The target is the probable nicotinate-nucleotide adenylyltransferase from Nitriliruptoria; the sequence used may be only one domain of it.

Target, numbered from its first residue: MPARVGLLGGTFDPPHLGHLVVAESARVDLGLDEVRLLVAGDPWMKRTVGAPAHRVAMTRAAVAEDPHLSVDVRETARDGPTYTAQTLADLHADEPGTRWTFLLGADAVAALEQWHRPDDALAAAAFVAVTRPGHELHVAPRFADRVERLEVPRLEISSTDLRARYASGRSTRYLVPEAVDRYVRDHRLYVE
Starting nanobody, numbered straight through in the same way, not by an antibody scheme: QVQLVESGGGLVQAGGSLRLSCAASGRNLSSYTIGWFRQAPGKEREFVAAIRLSDGTTYYADSVKGRFTISRDNAKNTVYLQMNSLKPEDTAVYYCAARREDDLFSIGEEGFPYWGQGTQVTVSS

A model of the two together, with the target as the first chain:
Amino acid sequence: MPARVGLLGGTFDPPHLGHLVVAESARVDLGLDEVRLLVAGDPWMKRTVGAPAHRVAMTRAAVAEDPHLSVDVRETARDGPTYTAQTLADLHADEPGTRWTFLLGADAVAALEQWHRPDDALAAAAFVAVTRPGHELHVAPRFADRVERLEVPRLEISSTDLRARYASGRSTRYLVPEAVDRYVRDHRLYVE
Amino acid sequence: QVQLVESGGGLVQAGGSLRLSCAASGRNLSSYTIGWFRQAPGKEREFVAAIRLSDGTTYYADSVKGRFTISRDNAKNTVYLQMNSLKPEDTAVYYCAARREDDLFSIGEEGFPYWGQGTQVTVSS
């Protein structure tokens, strides 16, 4: 049987339990062998030397104890803009025979028509929109049959709130994995 | 969900300055990163600068670093791009875009679901 691998792209700034719950829920419900946390090659983030390395390190720490979750850093090493169609093409070239599932949220689905080469991306992987139960999903009509919906338990944890908590000294207990929390504190990330 | 309106574009001589504005409206704007992108005729859209609204962290493309400054006025929900020492190569339509910081998915330019209409900047030699 060919390997079945999910991709959960994000900045992971920091990663948190919300990311892990989505990754594990998708892995189990879709019958995937693993889910890779794909650390975004955010063009605005590539210009701060420490930011990509910190996001990678935190993401590795978040999944270190889970044999079914891993980290893919290819986008952080790429010069110039990062496009999902190119990332999927590179993955296919590097790992022929792997069946890719790309996990995306409602905002990303709504923006599919604006993606670079969206038809190439959709041809290269199964696209699964991750939603809360009862949440509306807006898909351009020409893509409607190309995106599967998956409802997961969704924690109301956000990286933005976590960064504010770190800046103000508020507790992050039970919102982030302990290893991630220690990394953030050891490197004094997100403080003013 | 978020609406963006650019303003401040125009014609300027090489070496001159121009300030672009991006007025944002919507809920929970502090959870967003606002970016500026530009597209010259026949070229792909490219990243220019971004600011994370939650903590004010700024990012710049190498081609504009030292010449452009991105800033914010949270009271007015407006992001500014101050463009100094302009070159003819800076001629493009400039777009403001927004994305939520805690979006779980694909980031680059494809992760910006909200875009303004664009404003033309023309730098004459």
């Amino acid at each position: 049987m060919p390997a079945r691998v999910g991709l959960l792209g994000g900045t992971f700034d920091p990663p948190h339990l919300g990311h892990l719950v989505v990754a594990e829920s998708a892995r189990v419900d879709l019958g995937l062998d693993e889910v890779r946390l794909l650390v975004a090659g955010d063009p605005w983030m590539k210009r701060t030397v420490g930011a990509p390395a910190h996001r990678v390190a935190m993401t590795r720490a978040a999944v270190a104890e889970d044999p079914h979750l891993s980290v893919d850093v290819r986008e952080t090493a790429r010069d110039g803009p990062t496009y999902t169609a190119q990332t999927l093409a590179d993955l296919h070239a590097d790992e022929p025979g792997t069946r890719w599932t790309f996990l995306l949220g409602a905002d990303a689905v709504a923006a599919l028509e604006q993606w670079h080469r969206p038809d190439d991306a959709l041809a290269a992987a199964a696209f699964v929109a991750v939603t809360r139960p009862g949440h509306e999903l807006h898909v351009a009509p020409r893509f409607a049959d190309r995106v599967e919906r998956l409802e997961v338990p969704r924690l109301e944890i956000s990286s933005t709130d976590l960064r504010a908590r770190y800046a103000s000294g508020r507790s992050t207990r039970y919102l982030v994995p302990e290893a991630v929390d220690r990394y953030v504190r050891d490197h004094r990330l997100y403080v003013e | 969900q978020v609406q963006l309106v650019e303003s401040g574009g125009g014609l300027v001589q090489a070496g001159g300055s121009l300030r672009l504005s991006c007025a944002a409206s919507g809920r929970n704007l502090s959870s967003y990163t606002i970016g500026w992108f530009r597209q010259a005729p026949g070229k792909e859209r490219e990243f220019v600068a971004a600011i994370r609204l939650s903590d004010g962290t700024t990012y710049y493309a190498d081609s504009v670093k030292g010449r452009f400054t991105i800033s914010r006025d949270n009271a007015k929900n407006t992001v500014y791009l101050q463009m100094n020492s302009l070159k003819p190569e800076d001629t493009a339509v400039y777009y403001c875009a927004a994305r939520r910081e805690d979006d779980l998915f694909s980031i680059g330019e494809e992760g910006f679901p909200y875009w303004g209409q664009g404003t033309q900047v023309t730098v004459s030699s």

Structures and verdicts on binding alike come from computation here, not from any measurement.

The first variant carries Y59→M + R99→K + D102→Y. In the starting design, which is the current lead, Y59 in CDR2 lies against the target's W44 and M45. R99 in CDR3 also rests on W44, while D102, in the same loop, has no lasting contact. Following Y59→M + R99→K + D102→Y, the binder–target complex is predicted to show impaired binding. The binder can no longer be placed with confidence, so no new contacts can be read. Losing the tyrosine's aromatic ring beside W44 may contribute, but the three substitutions cannot be separated. The starting design remains the lead.

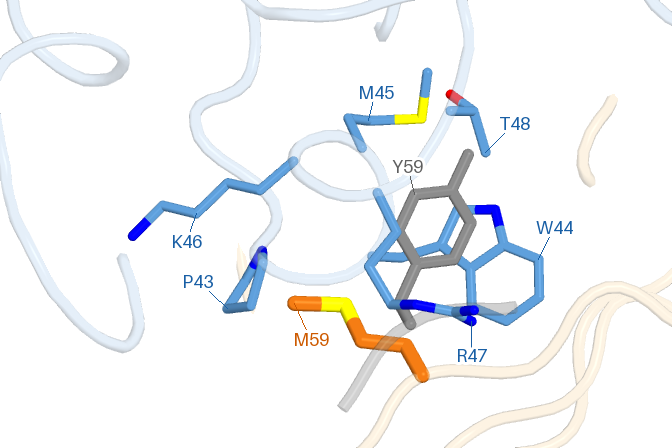
Y59→M beside the target's W44 and M45, with the old side chain in gray, the new one in orange and the target's residues in blue. Dashes in these pictures mark polar contacts in a single prediction; the text goes by what most predictions agree on, which may be fewer bonds.

Next comes S31→L + A50→F + E109→Y + Y114→H. S31 in CDR1 touches nothing steadily, and A50 in CDR2 only grazes the target's W44. In CDR3, E109 lies against P43 and P81 of the target, and Y114 hydrogen-bonds to its D107. Computed for S31→L + A50→F + E109→Y + Y114→H: about the same binding to the target. F50 now stacks up against W44, but Y109 keeps only P81 and H114 loses D107. Gains and losses plausibly offset each other. The variant is not carried forward.

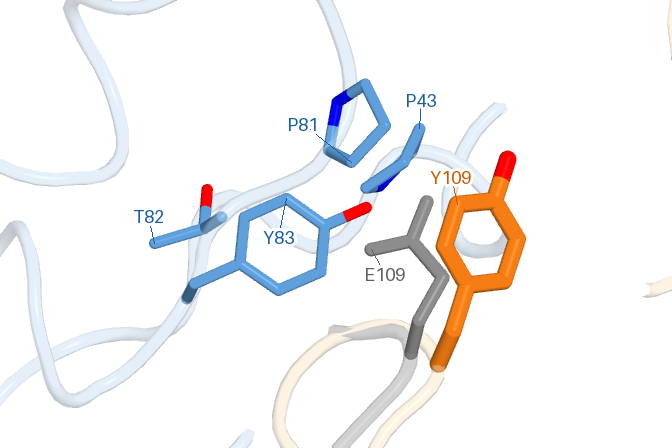
E109→Y near the target's P43, P81, T82 and Y83.

The third variant is Y59→E + E101→P + D102→S + F105→R. Y59 has the contacts described above. In CDR3, E101 forms a salt bridge with the target's R163, D102 is without a steady partner, and F105 fills a largely greasy site made by the target's L8, L103, L104, G105 and V130. If Y59→E + E101→P + D102→S + F105→R goes ahead, the current lead is predicted to remain the better binder of the target. Again the pose is too uncertain to yield contacts. A charged arginine is probably a poor replacement for phenylalanine among such residues, though any of the four could be at fault. The lead stands.

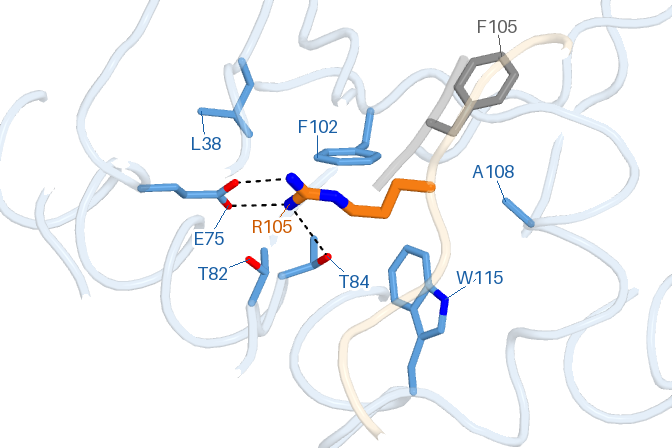
F105→R with the target's L38, F102, A108 and W115 among the residues drawn.

Now S31→D + D103→Y + E109→L + E110→D is tried on the starting design. S31 and D103 have no steady contacts, and E109 touches the target's P43 and P81. E110, in CDR3, meets Y83, T84 and W115 of the target and hydrogen-bonds to T84 and to the backbone of T84 and H116. Following S31→D + D103→Y + E109→L + E110→D, the binder–target complex is predicted to show greatly improved binding. L109 now lies against P81 and Y83 and pairs backbone to backbone with T82, while D110 retains the hydrogen bonds of E110. Leucine probably suits this mostly nonpolar spot better than a charged glutamate, but the gain belongs to the set. All four substitutions are carried forward in the new lead.

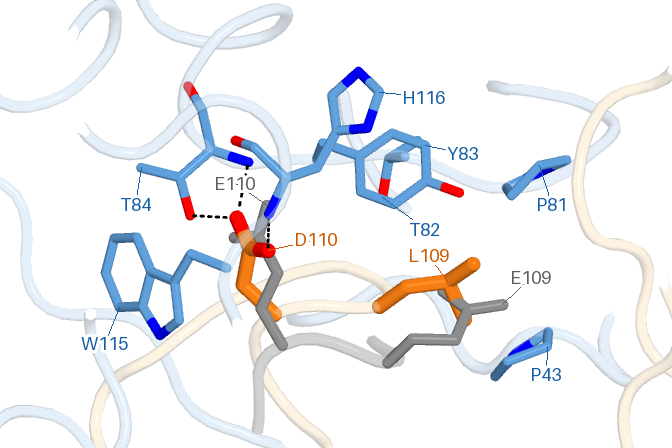
E109→L and E110→D near the target's P81, T82, Y83, T84, W115 and H116.

On this lead, the variant L104→I + G108→S + D110→P changes three CDR3 positions. L104 has no steady contact, G108 just brushes the target's T82, and D110 holds the hydrogen bonds just described. Computed for L104→I + G108→S + D110→P: far weaker binding to the target. The pose shifts. I104 reaches the target's H19 and binder R100 gains a salt bridge with its D107, but P110 keeps only Y83, and L109 loses its backbone pairing with T82. Proline has no acidic group to replace the aspartate's, a likely part of the loss. The lead is unchanged.

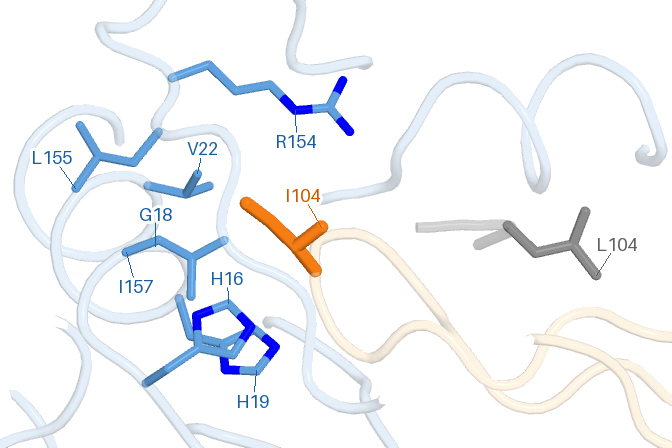
L104→I near the target's H16, H19, V22 and I157, with the old binder laid onto the new pose.

The variant A50→G + S106→P + D110→K follows. A50 rests on the target's W44, S106 in CDR3 lightly touches G9, G10 and F102, and D110 is as before. If A50→G + S106→P + D110→K goes ahead, the current lead is predicted to remain by far the better binder of the target. No trustworthy placement emerges, so the contacts cannot explain the result. Reversing the charge at 110 is a reasonable suspect, not an isolated cause. Nothing is carried forward.

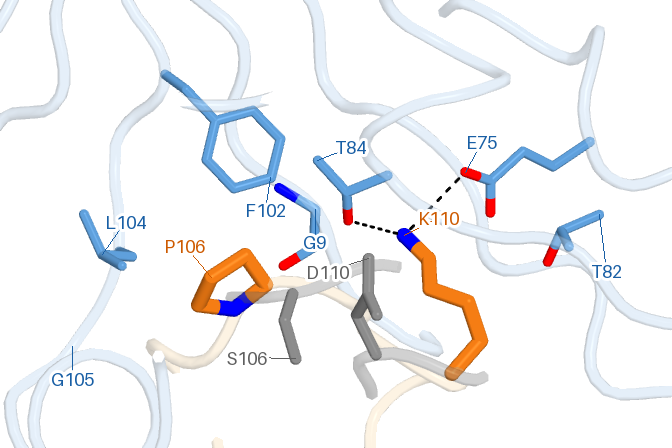
S106→P and D110→K with the target's G9, E75, T82, T84 and F102 among the residues drawn.

In D102→N + Y103→R + L109→E, all three positions lie in CDR3. D102 has no steady contact, Y103 grazes the target's H16, H19 and I157, and L109 sits on P81 and Y83 while pairing with the backbone of T82. Following D102→N + Y103→R + L109→E, the binder–target complex is predicted to show severely impaired binding. Yet N102 hydrogen-bonds to the target's T160, R103 forms a salt bridge with its D107, and E109 keeps its neighbors and the backbone pairing. The contact list therefore does not explain the loss; burying charge beside P81 may be one cost. The lead holds.

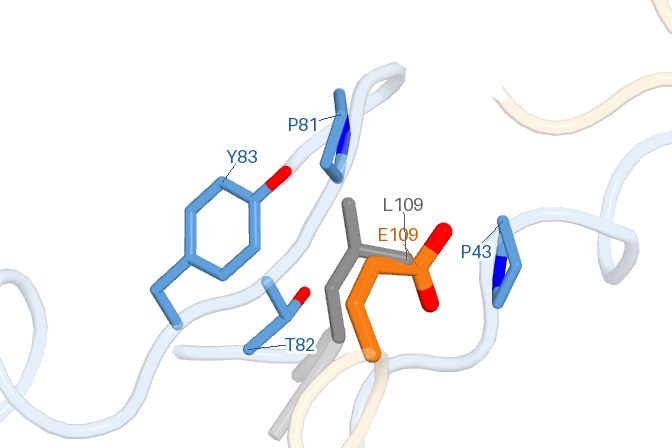
L109→E near the target's P43, P81, T82 and Y83.

The variant R99→H + D102→Y + Y103→E + I107→L also stays within CDR3. R99 lies on the target's W44, D102 is unpaired, Y103 makes its slight contacts, and I107 rests on F102. Computed for R99→H + D102→Y + Y103→E + I107→L: weaker binding to the target. H99 and Y102 find no steady partner, and E103 only brushes R154. L107 gains G9, L38, A40 and E75, but the pose shifts and F105 gives up L8, L104 and V130 of the target. Added contact at 107 evidently does not compensate for the whole set of changes. The lead is kept.

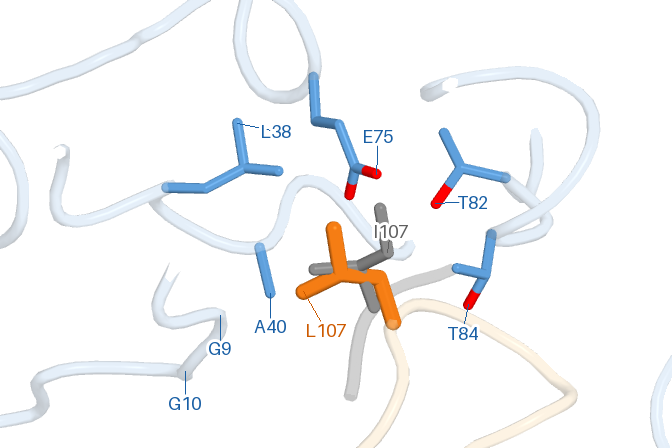
I107→L near the target's G9, L38, A40, E75 and T84.

A single substitution, D110→E, restores the starting residue at this position. D110 touches the target's Y83 and W115 and hydrogen-bonds to T84 and to the backbone of T84 and H116. If D110→E goes ahead, the current lead is predicted to remain the better binder of the target. E110 keeps T84 but loses the bond to H116, and L109 loses its backbone pairing with T82. With charge unchanged, the longer side chain is the likely problem. This isolates a preference for aspartate in the current lead, which stays in place.

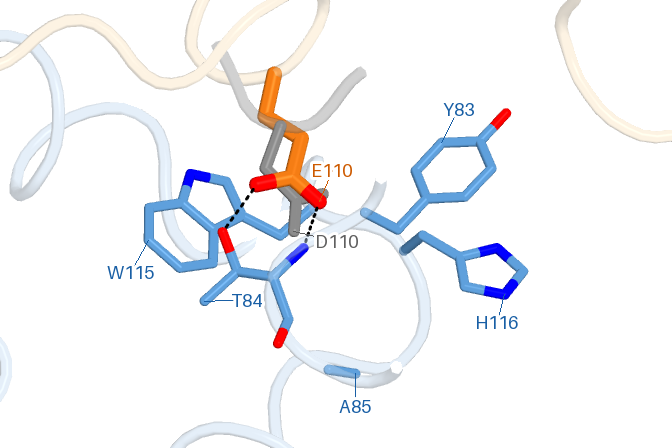
D110→E near the target's Y83, T84, W115 and H116.

The same position is tested with D110→L, which removes the charge from a residue so well bonded to the target. Following D110→L, the binder–target complex is predicted to show severely impaired binding. The pose moves, L110 makes only faint contact with the target's W44 and Y83, and every hydrogen bond from 110 is gone. A nonpolar side chain cannot replace those bonds, which probably accounts for much of the loss. D110 is retained.

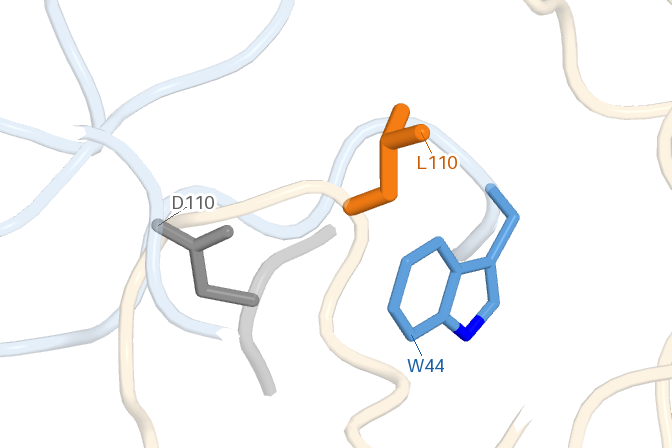
D110→L beside the target's W44, with the old binder laid onto the new pose.

D102→M changes a CDR3 residue that has no steady contact in the current lead. Computed for D102→M: weaker binding to the target. M102 now lies against the target's A108, but the whole pose shifts. One new nonpolar contact apparently does not repay that move, and the contacts do not show why it happens. D102 stays.

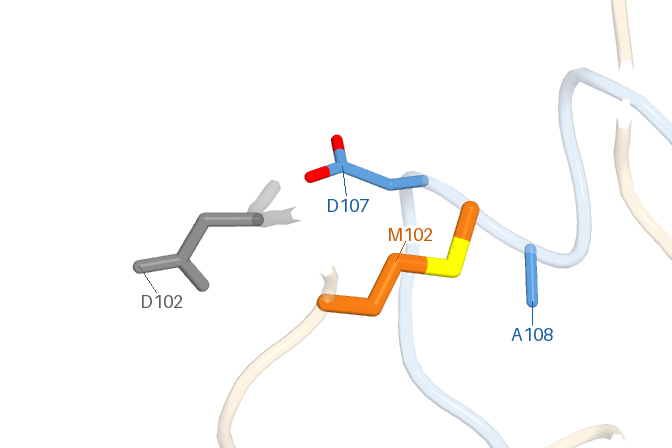
D102→M near the target's D107 and A108, with the old binder laid onto the new pose.

S106→G is another single CDR3 substitution; S106 lightly touches the target's G9, G10 and F102. If S106→G goes ahead, the current lead is predicted to be far outperformed as a binder of the target. The pose shifts: G106 lies close to T84, F102, A108 and W115, and Y103 gains L8, H19 and V22, while F105 leaves L8, L104 and V130. Glycine's small size and flexibility may let the loop settle differently, though the contact changes alone do not prove it. G106 joins the new lead.

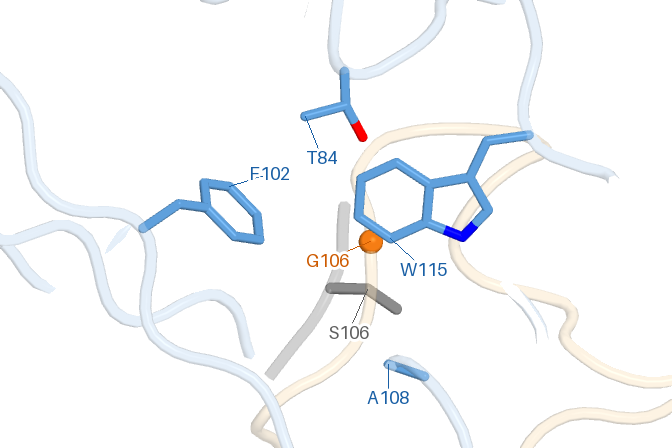
S106→G near the target's T84, F102, A108 and W115.

On the new lead, D110→S replaces the aspartate with a small, uncharged polar residue. D110 still has its earlier contacts, and its backbone now also hydrogen-bonds to the target's W115. Following D110→S, the binder–target complex is predicted to show severely impaired binding. S110 moves to P43 and T82 of the target, and Y103 loses L8, H19 and V22. New hydrogen bonds to T82 do not make up for this, which suggests that polarity without the acid is not enough. The substitution is dropped.

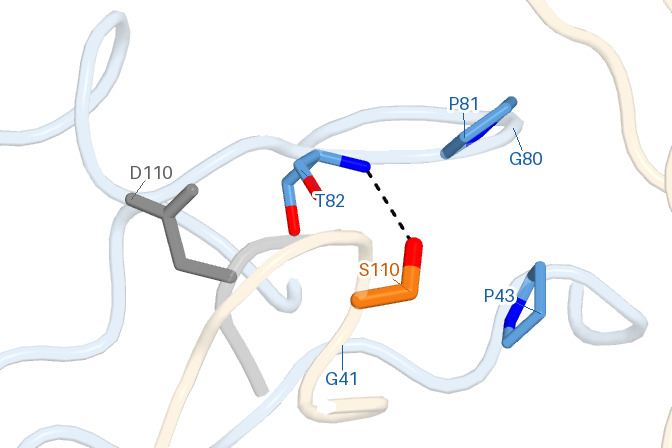
D110→S near the target's P43, P81 and T82, with the old binder laid onto the new pose.

The variant L53→W + F105→G + P113→A combines one CDR2 change with two in CDR3. L53 has no steady contact, F105 lies against the target's G10, T11 and A40, and P113 rests on D107. Computed for L53→W + F105→G + P113→A: tighter binding to the target. W53 still touches nothing steadily, G105 pairs backbone to backbone with the target's G9, and A113 stays on D107. Binder R100 and E101 gain salt bridges with the target's D107 and R163, though Y103 loses L8, H19 and V22. The new charge pairs may outweigh that loss, but no single substitution can claim the gain. All three are carried forward.

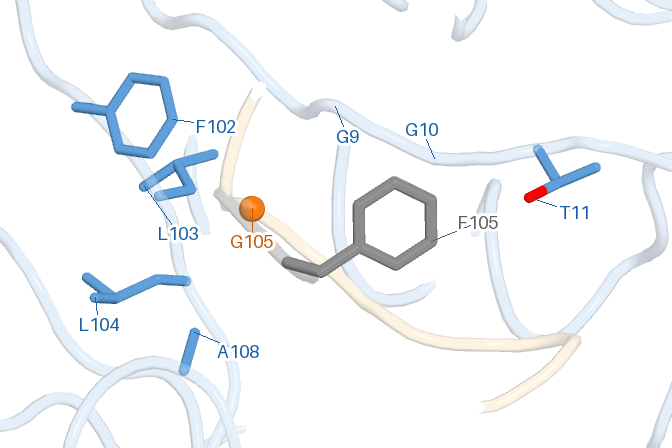
F105→G near the target's G9, G10, T11 and F102.

Next is D31→A + I107→L + G108→N + A113→H. D31 grazes the target's T160. I107 nestles among L38, E75, Y83, T84, T87 and F102, with its backbone hydrogen-bonded to T84; G108 brushes T82, and A113 lies on D107. If D31→A + I107→L + G108→N + A113→H goes ahead, the current lead is predicted to remain the better binder of the target. N108 gains hydrogen bonds to T82 and the backbone of G41, and H113 adds A111. However, D102 loses its bonds to H16, H19 and the backbone of S159, a plausible cost that cannot be assigned to one substitution. The lead is unchanged.

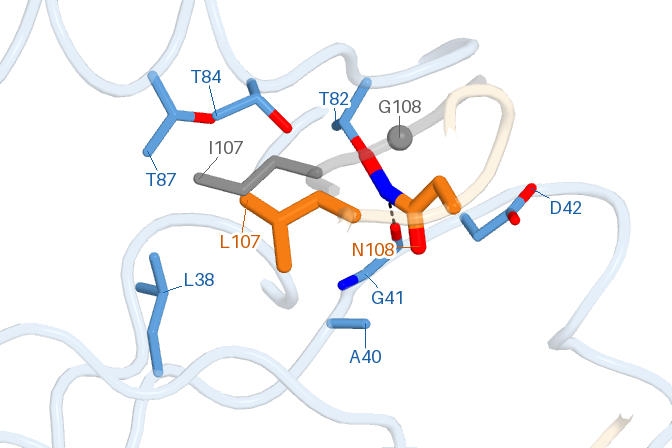
I107→L and G108→N near the target's L38, A40, G41, T82 and T84.

S30→R alters CDR1, where S30 only skims the target's T160. Following S30→R, the binder–target complex is predicted to show essentially unchanged binding. R30 has the same faint contact, so the larger, charged side chain seems to find no useful partner. The substitution is not adopted.

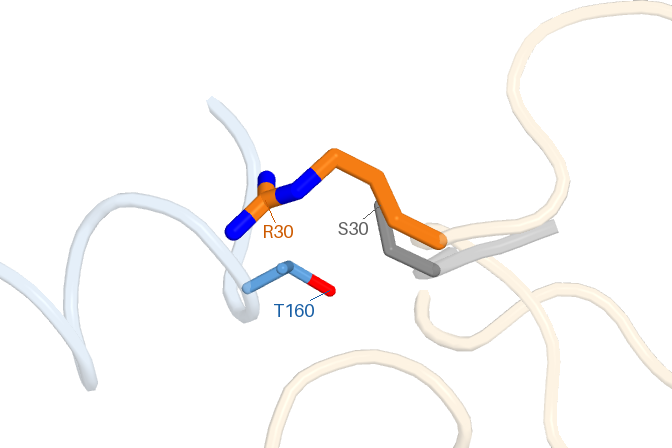
S30→R near the target's T160.

L109→M swaps one nonpolar CDR3 residue for another. L109 touches the target's P81 and pairs through its backbone with T82. Computed for L109→M: nearly unaltered binding to the target. M109 loses the steady contact with P81 but keeps the backbone pairing. Elsewhere, Y59 gains M45 while F47 and A50 lose P43 and W44 respectively. The similar nonpolar character of the two residues fits the near tie, and L109 is retained.

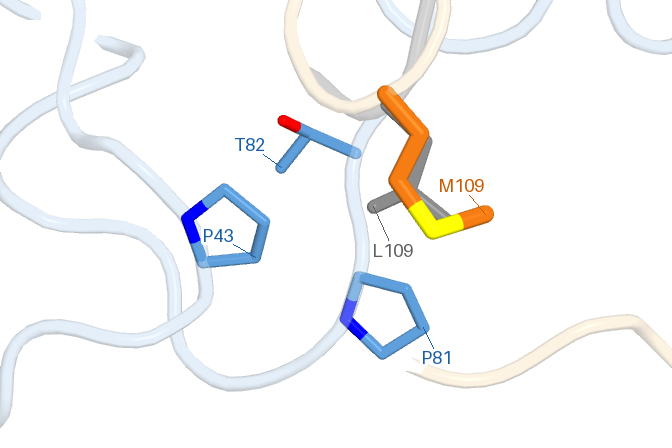
L109→M near the target's P43, P81 and T82.

The overall best is therefore the variant that introduced L53→W + F105→G + P113→A on top of the earlier gains. It is predicted to bind far better than the starting design.

Final nanobody: QVQLVESGGGLVQAGGSLRLSCAASGRNLSDYTIGWFRQAPGKEREFVAAIRWSDGTTYYADSVKGRFTISRDNAKNTVYLQMNSLKPEDTAVYYCAARREDYLGGIGLDGFAYWGQGTQVTVSS

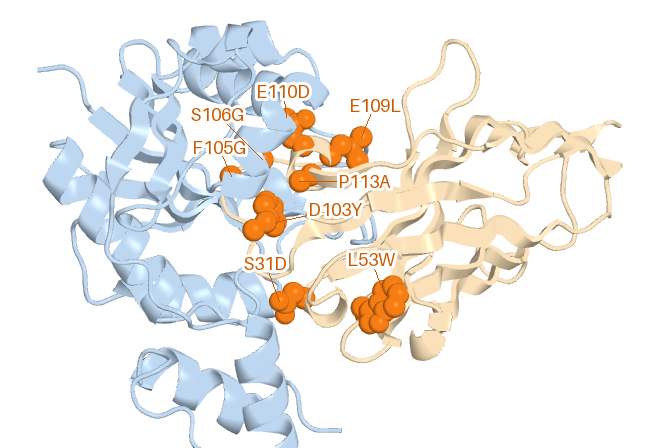
The whole final complex, with the target in pale blue, the binder in pale orange and the side chains that differ from the start as orange spheres.

What this target wants from a binder, as far as the predictions go, is first of all an aspartate at 110. There it meets Y83 and W115 and bonds to T84 and H116. Glutamate, leucine and serine each do worse alone, and proline and lysine appear only in losing sets. Next door, 109 favors a nonpolar residue: leucine and methionine are nearly equal, while glutamate returns only within a much weaker variant.

Glycine at 106 has the clearest support in the middle of CDR3, since it was tested alone. Glycine at 105 is favored only as part of a set, as is tyrosine at 103. Isoleucine at 107 fits a mainly nonpolar pocket, and leucine there appears only in losing sets. Aspartate is the safer choice at 102, where methionine alone is worse; in the final model it bonds to the target's H16, H19 and S159.

Around the target's P43 and W44, the final model uses F47, A50 and Y59, so nonpolar and aromatic side chains suit that patch. Charge works where it meets its opposite: R52 with D13, R99 with D42, R100 with D107 and E101 with R163. The predictions favor keeping these pairs and avoiding proline at 106 or 110, though the warning about 106 comes from a combined variant. They also caution against judging a substitution by its new contacts alone, because several variants gain contacts and still lose predicted affinity.